Student: The target is a DUF2442 domain-containing protein from the PVC group: MDKLHDIEAVSFEGDCMRLVVDGTEHVFALQGISIRLLHASPEQRTNYEVSPSGYGIHWPAIDEDLSIDALLGVHHDLPRRASRATDPAR

The starting nanobody, numbered sequentially along its chain, is: EVQLVESGGGLVQAGESLRLSCAASGSTSDIYFMGWYRQPPGKQREGVAAIVNGDREIYAESVKGRFAISKANAKNTVYLQMNSLRPEDTAVYYCKVYVGIHAYWGQGTQVTVSS

In silico complex, binder last:
């Protein structure tokens, strides 16, 4: 599969997710991104699969799938700041 | 909410062609990824092709030169043209879209390629 992103790290501290994407660190508050990840156990949070292209991350145990481009705000319609929540996911 | 309508699957002979389509409807203002995945019998689901950010096409190595992804005028419909089909292309094909941050899946359409 053609490559879009290199996902170098995925980790969690409290209610925040830390990603290292293409050499750059990003921290996101889960409250505005994924209620499923917010309430997930540590085991569920670490059970993830990065898509072959690096476009998304899937957590099969909680059926969550998040777009890297949307999290980073690289699309026209998403703000990009040292990002927290981009949309209330309920 | 997003609804995906898939069509175009079926039974064909090796060497023939099929065209799959997937139309997204509902709250679709922020579709930045439209693509196809497949799950062969007894195997894990794998990526096939996608259009990213509305213009960049990506392909699995196994389908390059045989499959072509494209989108309709309204950007809410994606097509997969599958040429020179082989028995190993037999799978359930799934449409996947990202609307903003979250992904949505179609229910899948069966493609069966007999020799």
């Amino acid at each position: 599969m053609d490559k879009l992103h290199d996902i170098e790290a995925v980790s969690f501290e409290g209610d925040c997710m830390r990603l290292v994407v293409d050499g750059t660190e990003h921290v996101f508050a889960l409250q505005g991104i994924s209620i499923r990840l917010l309430h997930a156990s540590p085991e569920q949070r670490t059970n993830y699969e990065v898509s072959p292209s690096g476009y998304g991350i899937h957590w099969p145990a909680i059926d969550e799938d998040l777009s890297i481009d949307a999290l980073l705000g690289v699309h026209h319609d998403l703000p990009r700041r040292a990002s927290r929540a981009t949309d209330p996911a309920r | 909410e997003v609804q995906l309508v898939e069509s175009g699957g079926g039974l064909v002979q090796a060497g023939e062609s099929l065209r799959l389509s997937c139309a997204a409807s509902g709250s679709t203002s922020d579709i930045y990824f439209m693509g196809w995945y497949r799950q062969p019998p007894g195997k894990q689901r794998e990526g096939v092709a996608a259009i990213v950010n509305g213009d960049r096409e990506i392909y699995a190595e196994s389908v390059k030169g045989r499959f072509a992804i494209s989108k309709a005028n309204a950007k809410n419909t994606v097509y997969l043209q599958m040429n020179s089909l082989r028995p190993e292309d037999t799978a359930v094909y799934y449409c996947k879209v990202y609307v903003g941050i979250h992904a949505y899946w179609g229910q899948g359409t069966q493609v069966t390629v007999s020799s």

Tutor: All structures and binding changes here are predicted, not measured.

Student: Take F33M with Y98H. Binder F33 packs on target Y55, while Y98 contacts target Y55, D65, L66 and S67 and hydrogen-bonds to D65. Is this design a poorer binder?

Tutor: Yes, far poorer by prediction, with no reliable pose. Two rings against target Y55 change together, so neither edit takes the blame alone. The starting design remains our template.

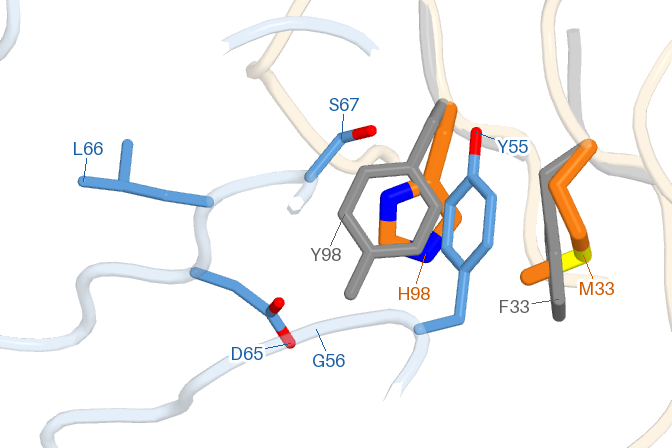
F33M and Y98H overlaid on the earlier pose near target Y55 and D65, with old side chains gray, new ones orange and target residues blue. Only one of the repeated predictions is pictured each time, with dashes for its possible hydrogen bonds; the discussion ignores those that don't recur across predictions.

Student: Binder I58 touches target M1, D2 and L4. I101 touches target I33, L66 and L71 and pairs backbones with S67. Is I58H with I101L worth synthesizing?

Tutor: No, it probably binds far worse, and its placement is uncertain. Either edit could disturb nonpolar packing.

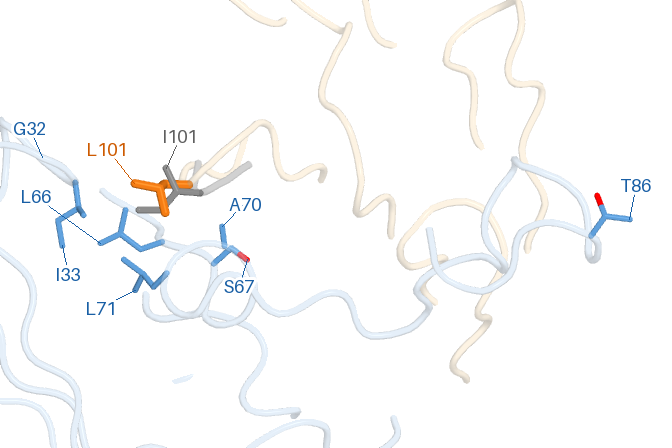
I101L near target I33, L66 and L71.

Student: Next are S29W, where serine has no steady contact, and Y98L, at the tyrosine bonded to target D65. Claim: this design binds better. Agree?

Tutor: Disagree; predicted binding is far worse, without a dependable pose. Leucine lacks tyrosine's ring and hydroxyl, though the added tryptophan may also matter.

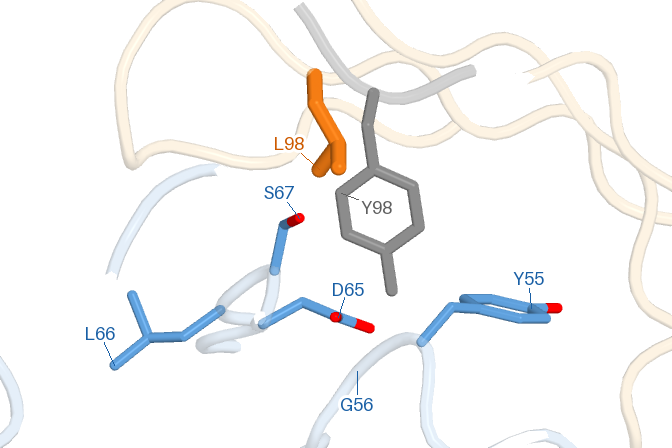
Y98L near target Y55 and D65.

Student: Is I58L alone, against target M1, D2 and L4, likely to make the binder stickier?

Tutor: No, likely unchanged, so I58 stays. Leucine packs only on D2, and binder V52 loses target Y55, but binder H102 gains a hydrogen bond to target E64. These changes may offset each other.

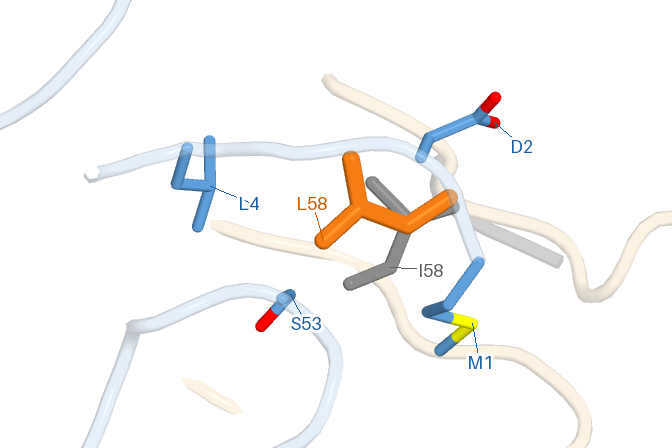
I58L near target M1, D2 and L4.

Student: What's the outcome of Y98M alone, at the ring lying on target Y55 and D65 through S67?

Tutor: A large predicted reduction, with no trustworthy pose. This isolates position 98: a flexible nonpolar chain apparently cannot replace a broad ring that also hydrogen-bonds.

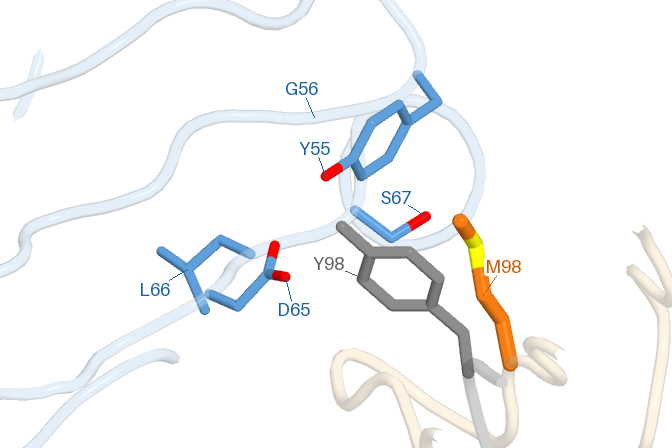
Y98M near target Y55, D65 and S67.

Student: Binder Y32 packs on target H75 and D77, hydrogen-bonding to D77. Does Y32N give a poorer binder?

Tutor: No, a predicted equivalent, and Y32 stays. Asparagine hydrogen-bonds to target Y55 and S67 instead. Binder N53 trades packing on target H75 for a bond to D69, and H102 bonds to target E64. New polar contacts plausibly compensate for the ring.

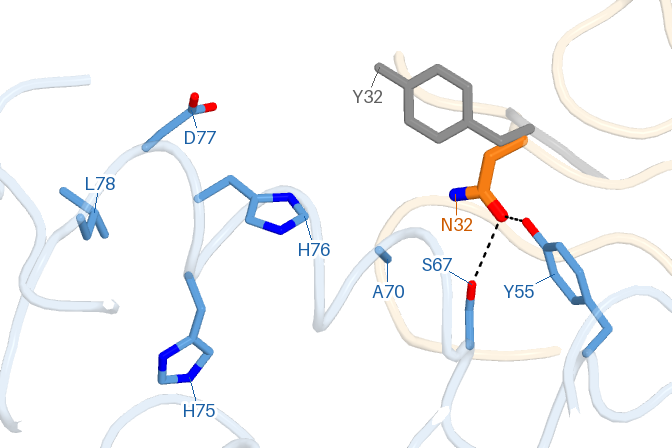
Y32N near target Y55, S67, H75 and D77.

Student: Binder Y59 holds target D2 through backbone hydrogen bonds, and I101 sits on target I33, L66 and L71. Is Y59L with I101N worth making?

Tutor: No, expect far weaker binding; no clear pose emerges. A polar amide probably suits that greasy patch badly, but Y59L could contribute.

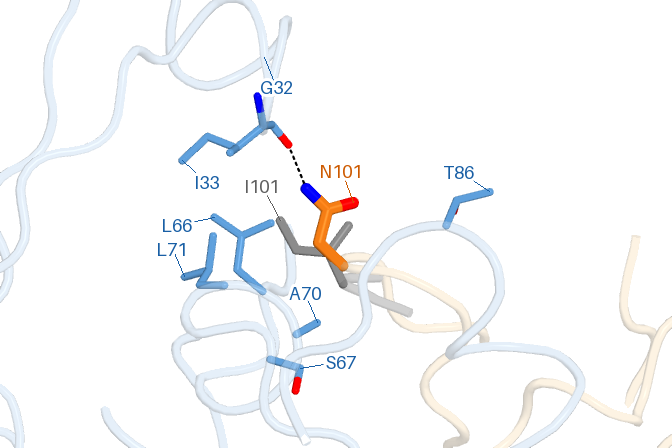
I101N near target I33, L66 and L71.

Student: Claim: Y59I alone, at the residue backbone-bonded to target D2, improves binding. Agree?

Tutor: Disagree; it is predicted to bind worse. Isoleucine only grazes target M1 and D2, and the backbone bonds disappear. Binder N53 also loses packing on target H75, although H102 gains the E64 bond. The tyrosine may help position its own backbone.

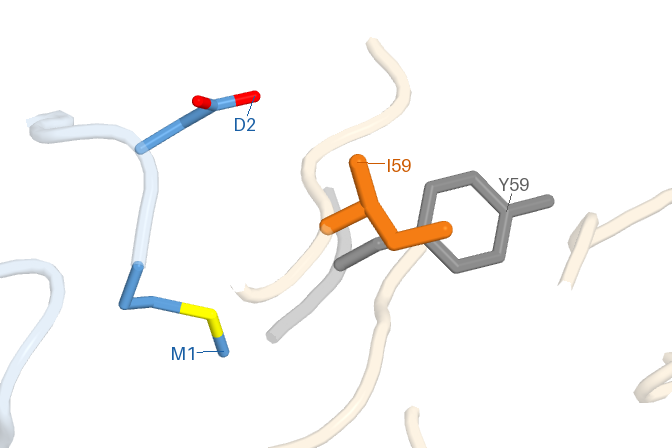
Y59I near target M1 and D2.

Student: Binder D55 has no steady contact, while I101 packs on target I33, L66 and L71. Is D55G with I101Y likely to be stickier?

Tutor: Yes, likely stickier, and it becomes the template. The pose shifts. Y101 packs on target I33, A70 and L71, keeping the S67 backbone bond. Binder Y32 now packs on target D69 and A70 and makes a backbone hydrogen bond to Y55. G55 has no steady contact either. The ring may cover the patch better, or glycine may free the loop; their shares are inseparable here.

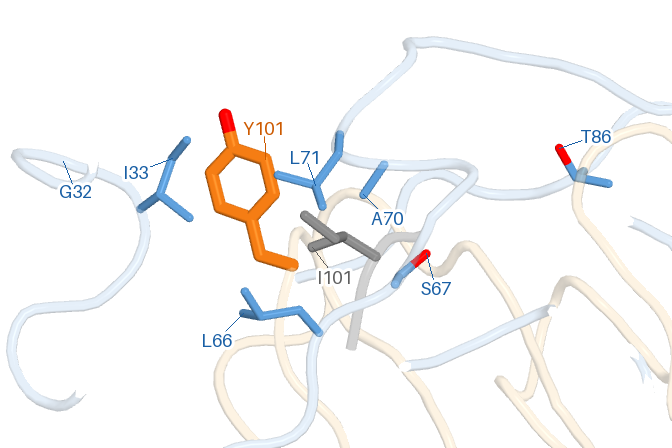
I101Y near target I33, A70 and L71.

Student: What's the outcome of Y32W with Y101L? The tyrosines rest on target D69 and A70, and on I33, A70 and L71, respectively.

Tutor: A large computed reduction, leaving the pose unresolved. Tryptophan may crowd the helix while leucine covers less of it.

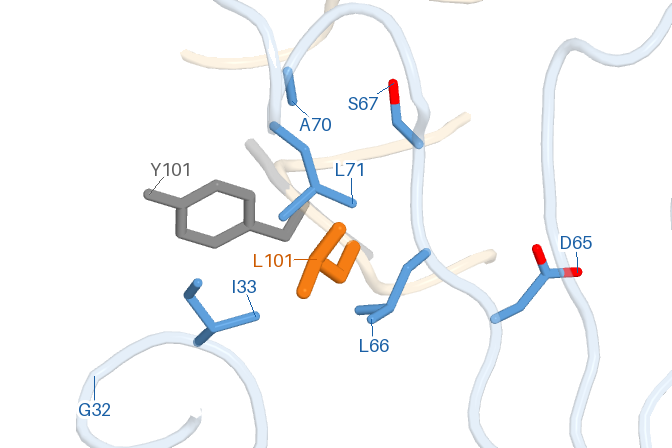
Y101L overlaid on the earlier pose near target I33, A70 and L71.

Student: Does Y32D, replacing the ring on target D69 and A70, give a poorer binder?

Tutor: Yes, predicted poorer. Aspartate only brushes target Y55. It probably suffers from lost packing and repulsion by target D69, even though binder E61 no longer sits near the like-charged target D2.

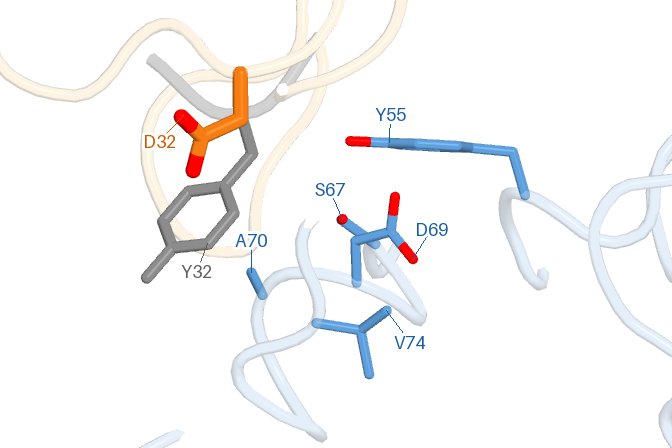
Y32D near target Y55, D69 and A70.

Student: Binder Y101 covers target I33, A70 and L71. Is Y101E worth synthesizing?

Tutor: No, it probably binds far worse, and no convincing pose appears. Burying a charge against those nonpolar side chains is likely costly.

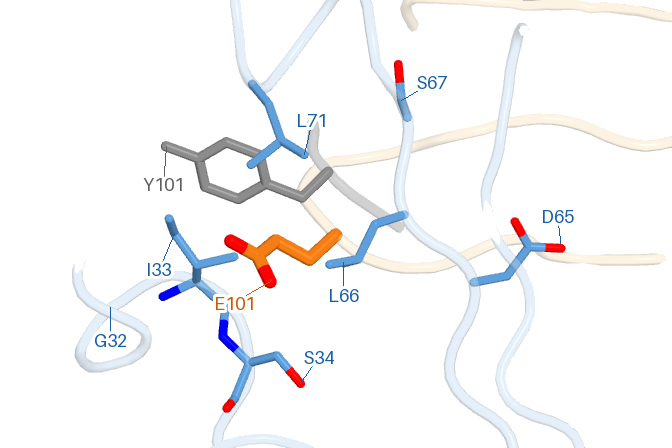
Y101E overlaid on the earlier pose near target I33 and L71.

Student: Claim: Y98R, replacing the tyrosine that packs on target Y55 and bonds to D65, binds better. Agree?

Tutor: Disagree; the prediction is far worse, with no settled pose. Arginine could in principle pair with D65, but as with methionine, losing the ring's shape seems decisive.

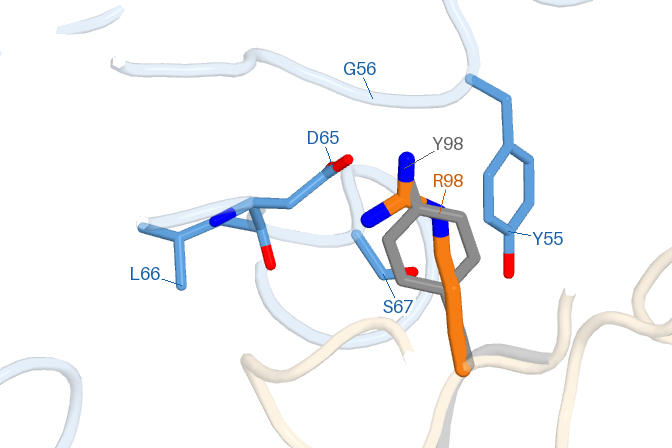
Y98R overlaid on the earlier pose near target Y55 and D65.

Student: Binder F33 packs on target Y55. Is F33Y likely to be stickier?

Tutor: Yes, likely stickier, and it joins the template. Y33 keeps the same packing, and its hydroxyl shows no new bond, so the contacts don't explain the gain.

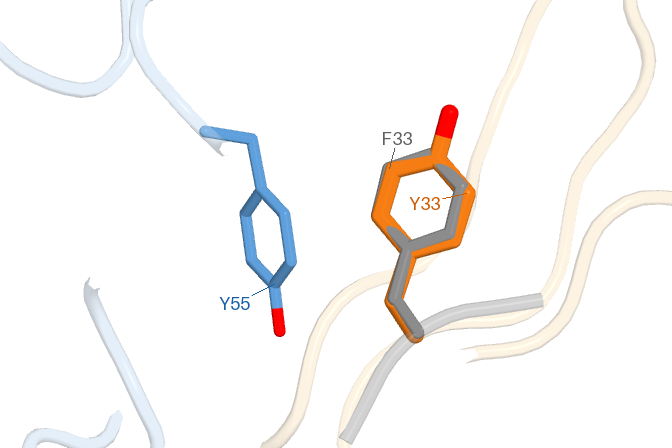
F33Y beside target Y55.

Student: What's the outcome of Y101L alone, on target I33, A70 and L71?

Tutor: A predicted reduction. Leucine keeps those partners and the S67 backbone bond, but binder Y98 loses target L66, and binder H102 loses its bond to target I33's backbone. The larger ring may help seat the whole CDR3 loop.

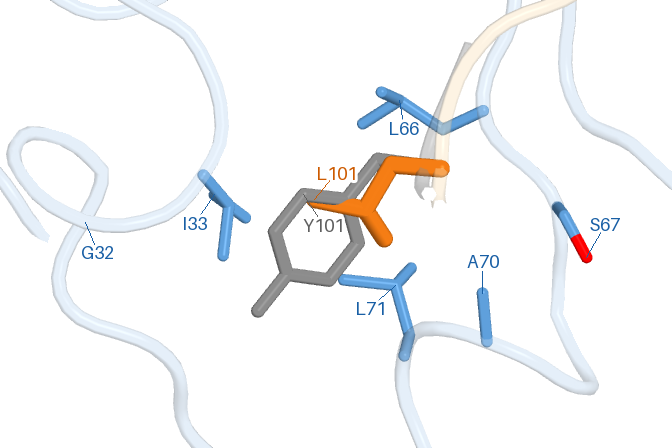
Y101L near target I33, A70 and L71.

Student: Binder R56 packs on target L4 and H76 and hydrogen-bonds to the K3 and H76 backbones. Does R56K give a poorer binder?

Tutor: No, an equivalent one by prediction, so R56 stays. Lysine keeps the packing but loses both bonds, and binder G54 loses its backbone bond to target L78. Perhaps a long, positive side chain matters more than those bonds.

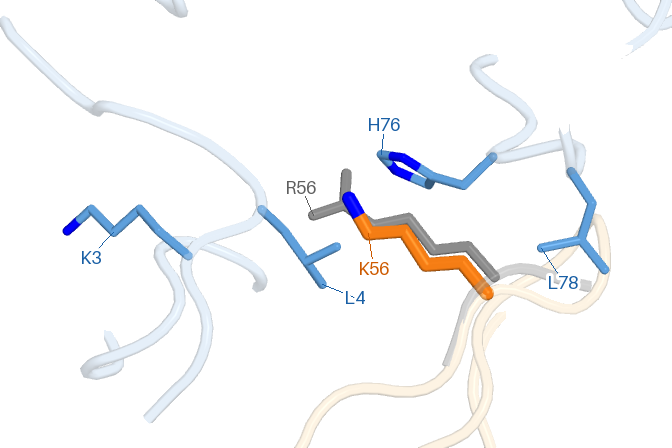
R56K near target K3, L4 and H76.

Student: Binder G55 only skims target H76 and L78. Is G55L worth making?

Tutor: No, it probably binds far worse. Leucine finds no steady contact, and binder Y32 loses target Y55, D69 and A70. Glycine may permit a loop shape that this pose needs.

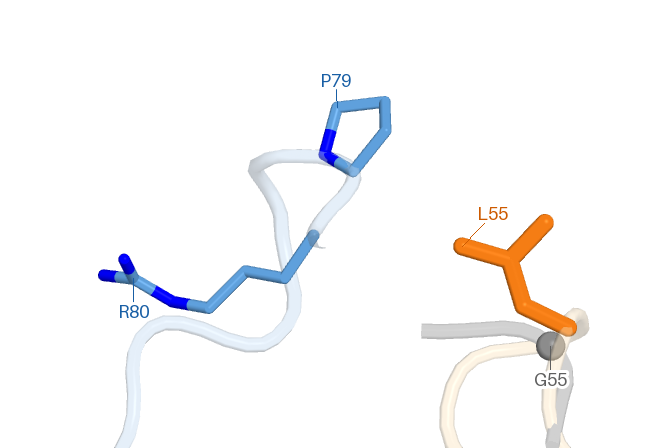
G55L near target P79 and R80, with the old binder laid onto the new pose.

Student: Claim: G55R, beside target H76 and L78, with Y98L, at the ring on target Y55 and D65, binds better. Agree?

Tutor: Disagree; it is modelled as far worse, with no credible pose. Both positions have resisted single edits, so either could be responsible.

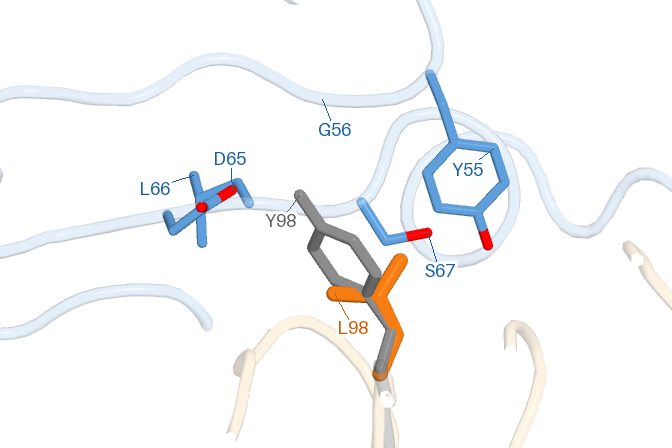
Y98L overlaid on the earlier pose near target Y55 and D65.

Student: Binder N53 packs on and hydrogen-bonds to target H75, and pairs backbones with H76. Is N53S likely to be stickier?

Tutor: Yes, likely stickier, making it the new template. Serine keeps both bonds but drops the H75 packing, and binder V52 loses target L4. A smaller polar group may fit more easily, though the contacts don't establish why.

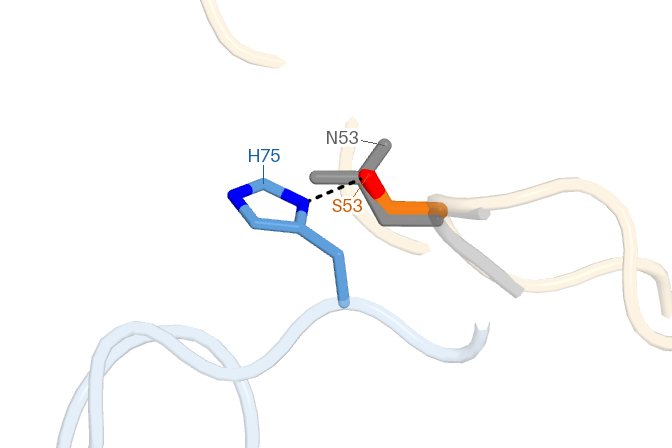
N53S beside target H75.

Student: Which design is best overall?

Tutor: This one, carrying F33Y, N53S, D55G and I101Y. It has a confidently modelled interface and far better predicted binding than the start: EVQLVESGGGLVQAGESLRLSCAASGSTSDIYYMGWYRQPPGKQREGVAAIVSGGREIYAESVKGRFAISKANAKNTVYLQMNSLRPEDTAVYYCKVYVGYHAYWGQGTQVTVSS

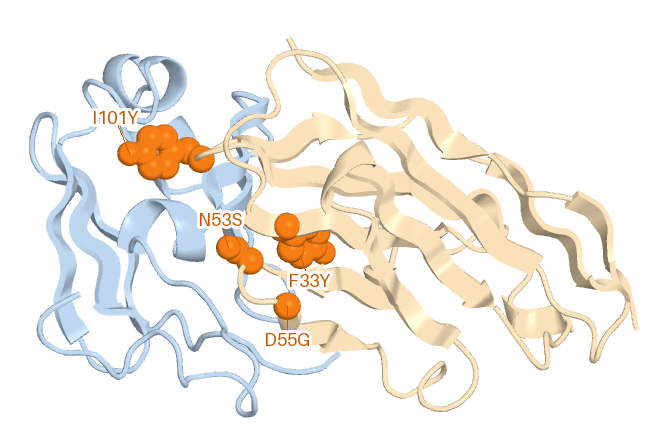
The final complex, with the target pale blue, the binder pale orange and changed side chains as orange spheres.

Student: What does this target want from a binder?

Tutor: The predictions favor tyrosines: binder Y98 across target Y55 and D65 through S67, Y101 on target I33, A70 and L71, Y33 on target Y55, and Y32 against target D69 and A70. In CDR2, they favor a small hydrogen-bonding serine at 53, glycine at 55, and Y59 with its backbone bonded to target D2. Position 56 accepts arginine or lysine, and 58 isoleucine or leucine. Binder K64 and K96 form salt bridges with target D2 and D65, though neither is tested by an edit.

They disfavor replacing Y98, putting an acid at 32 or 101, adding bulk at 55, and trading the rings at 59 or 101 for aliphatic side chains.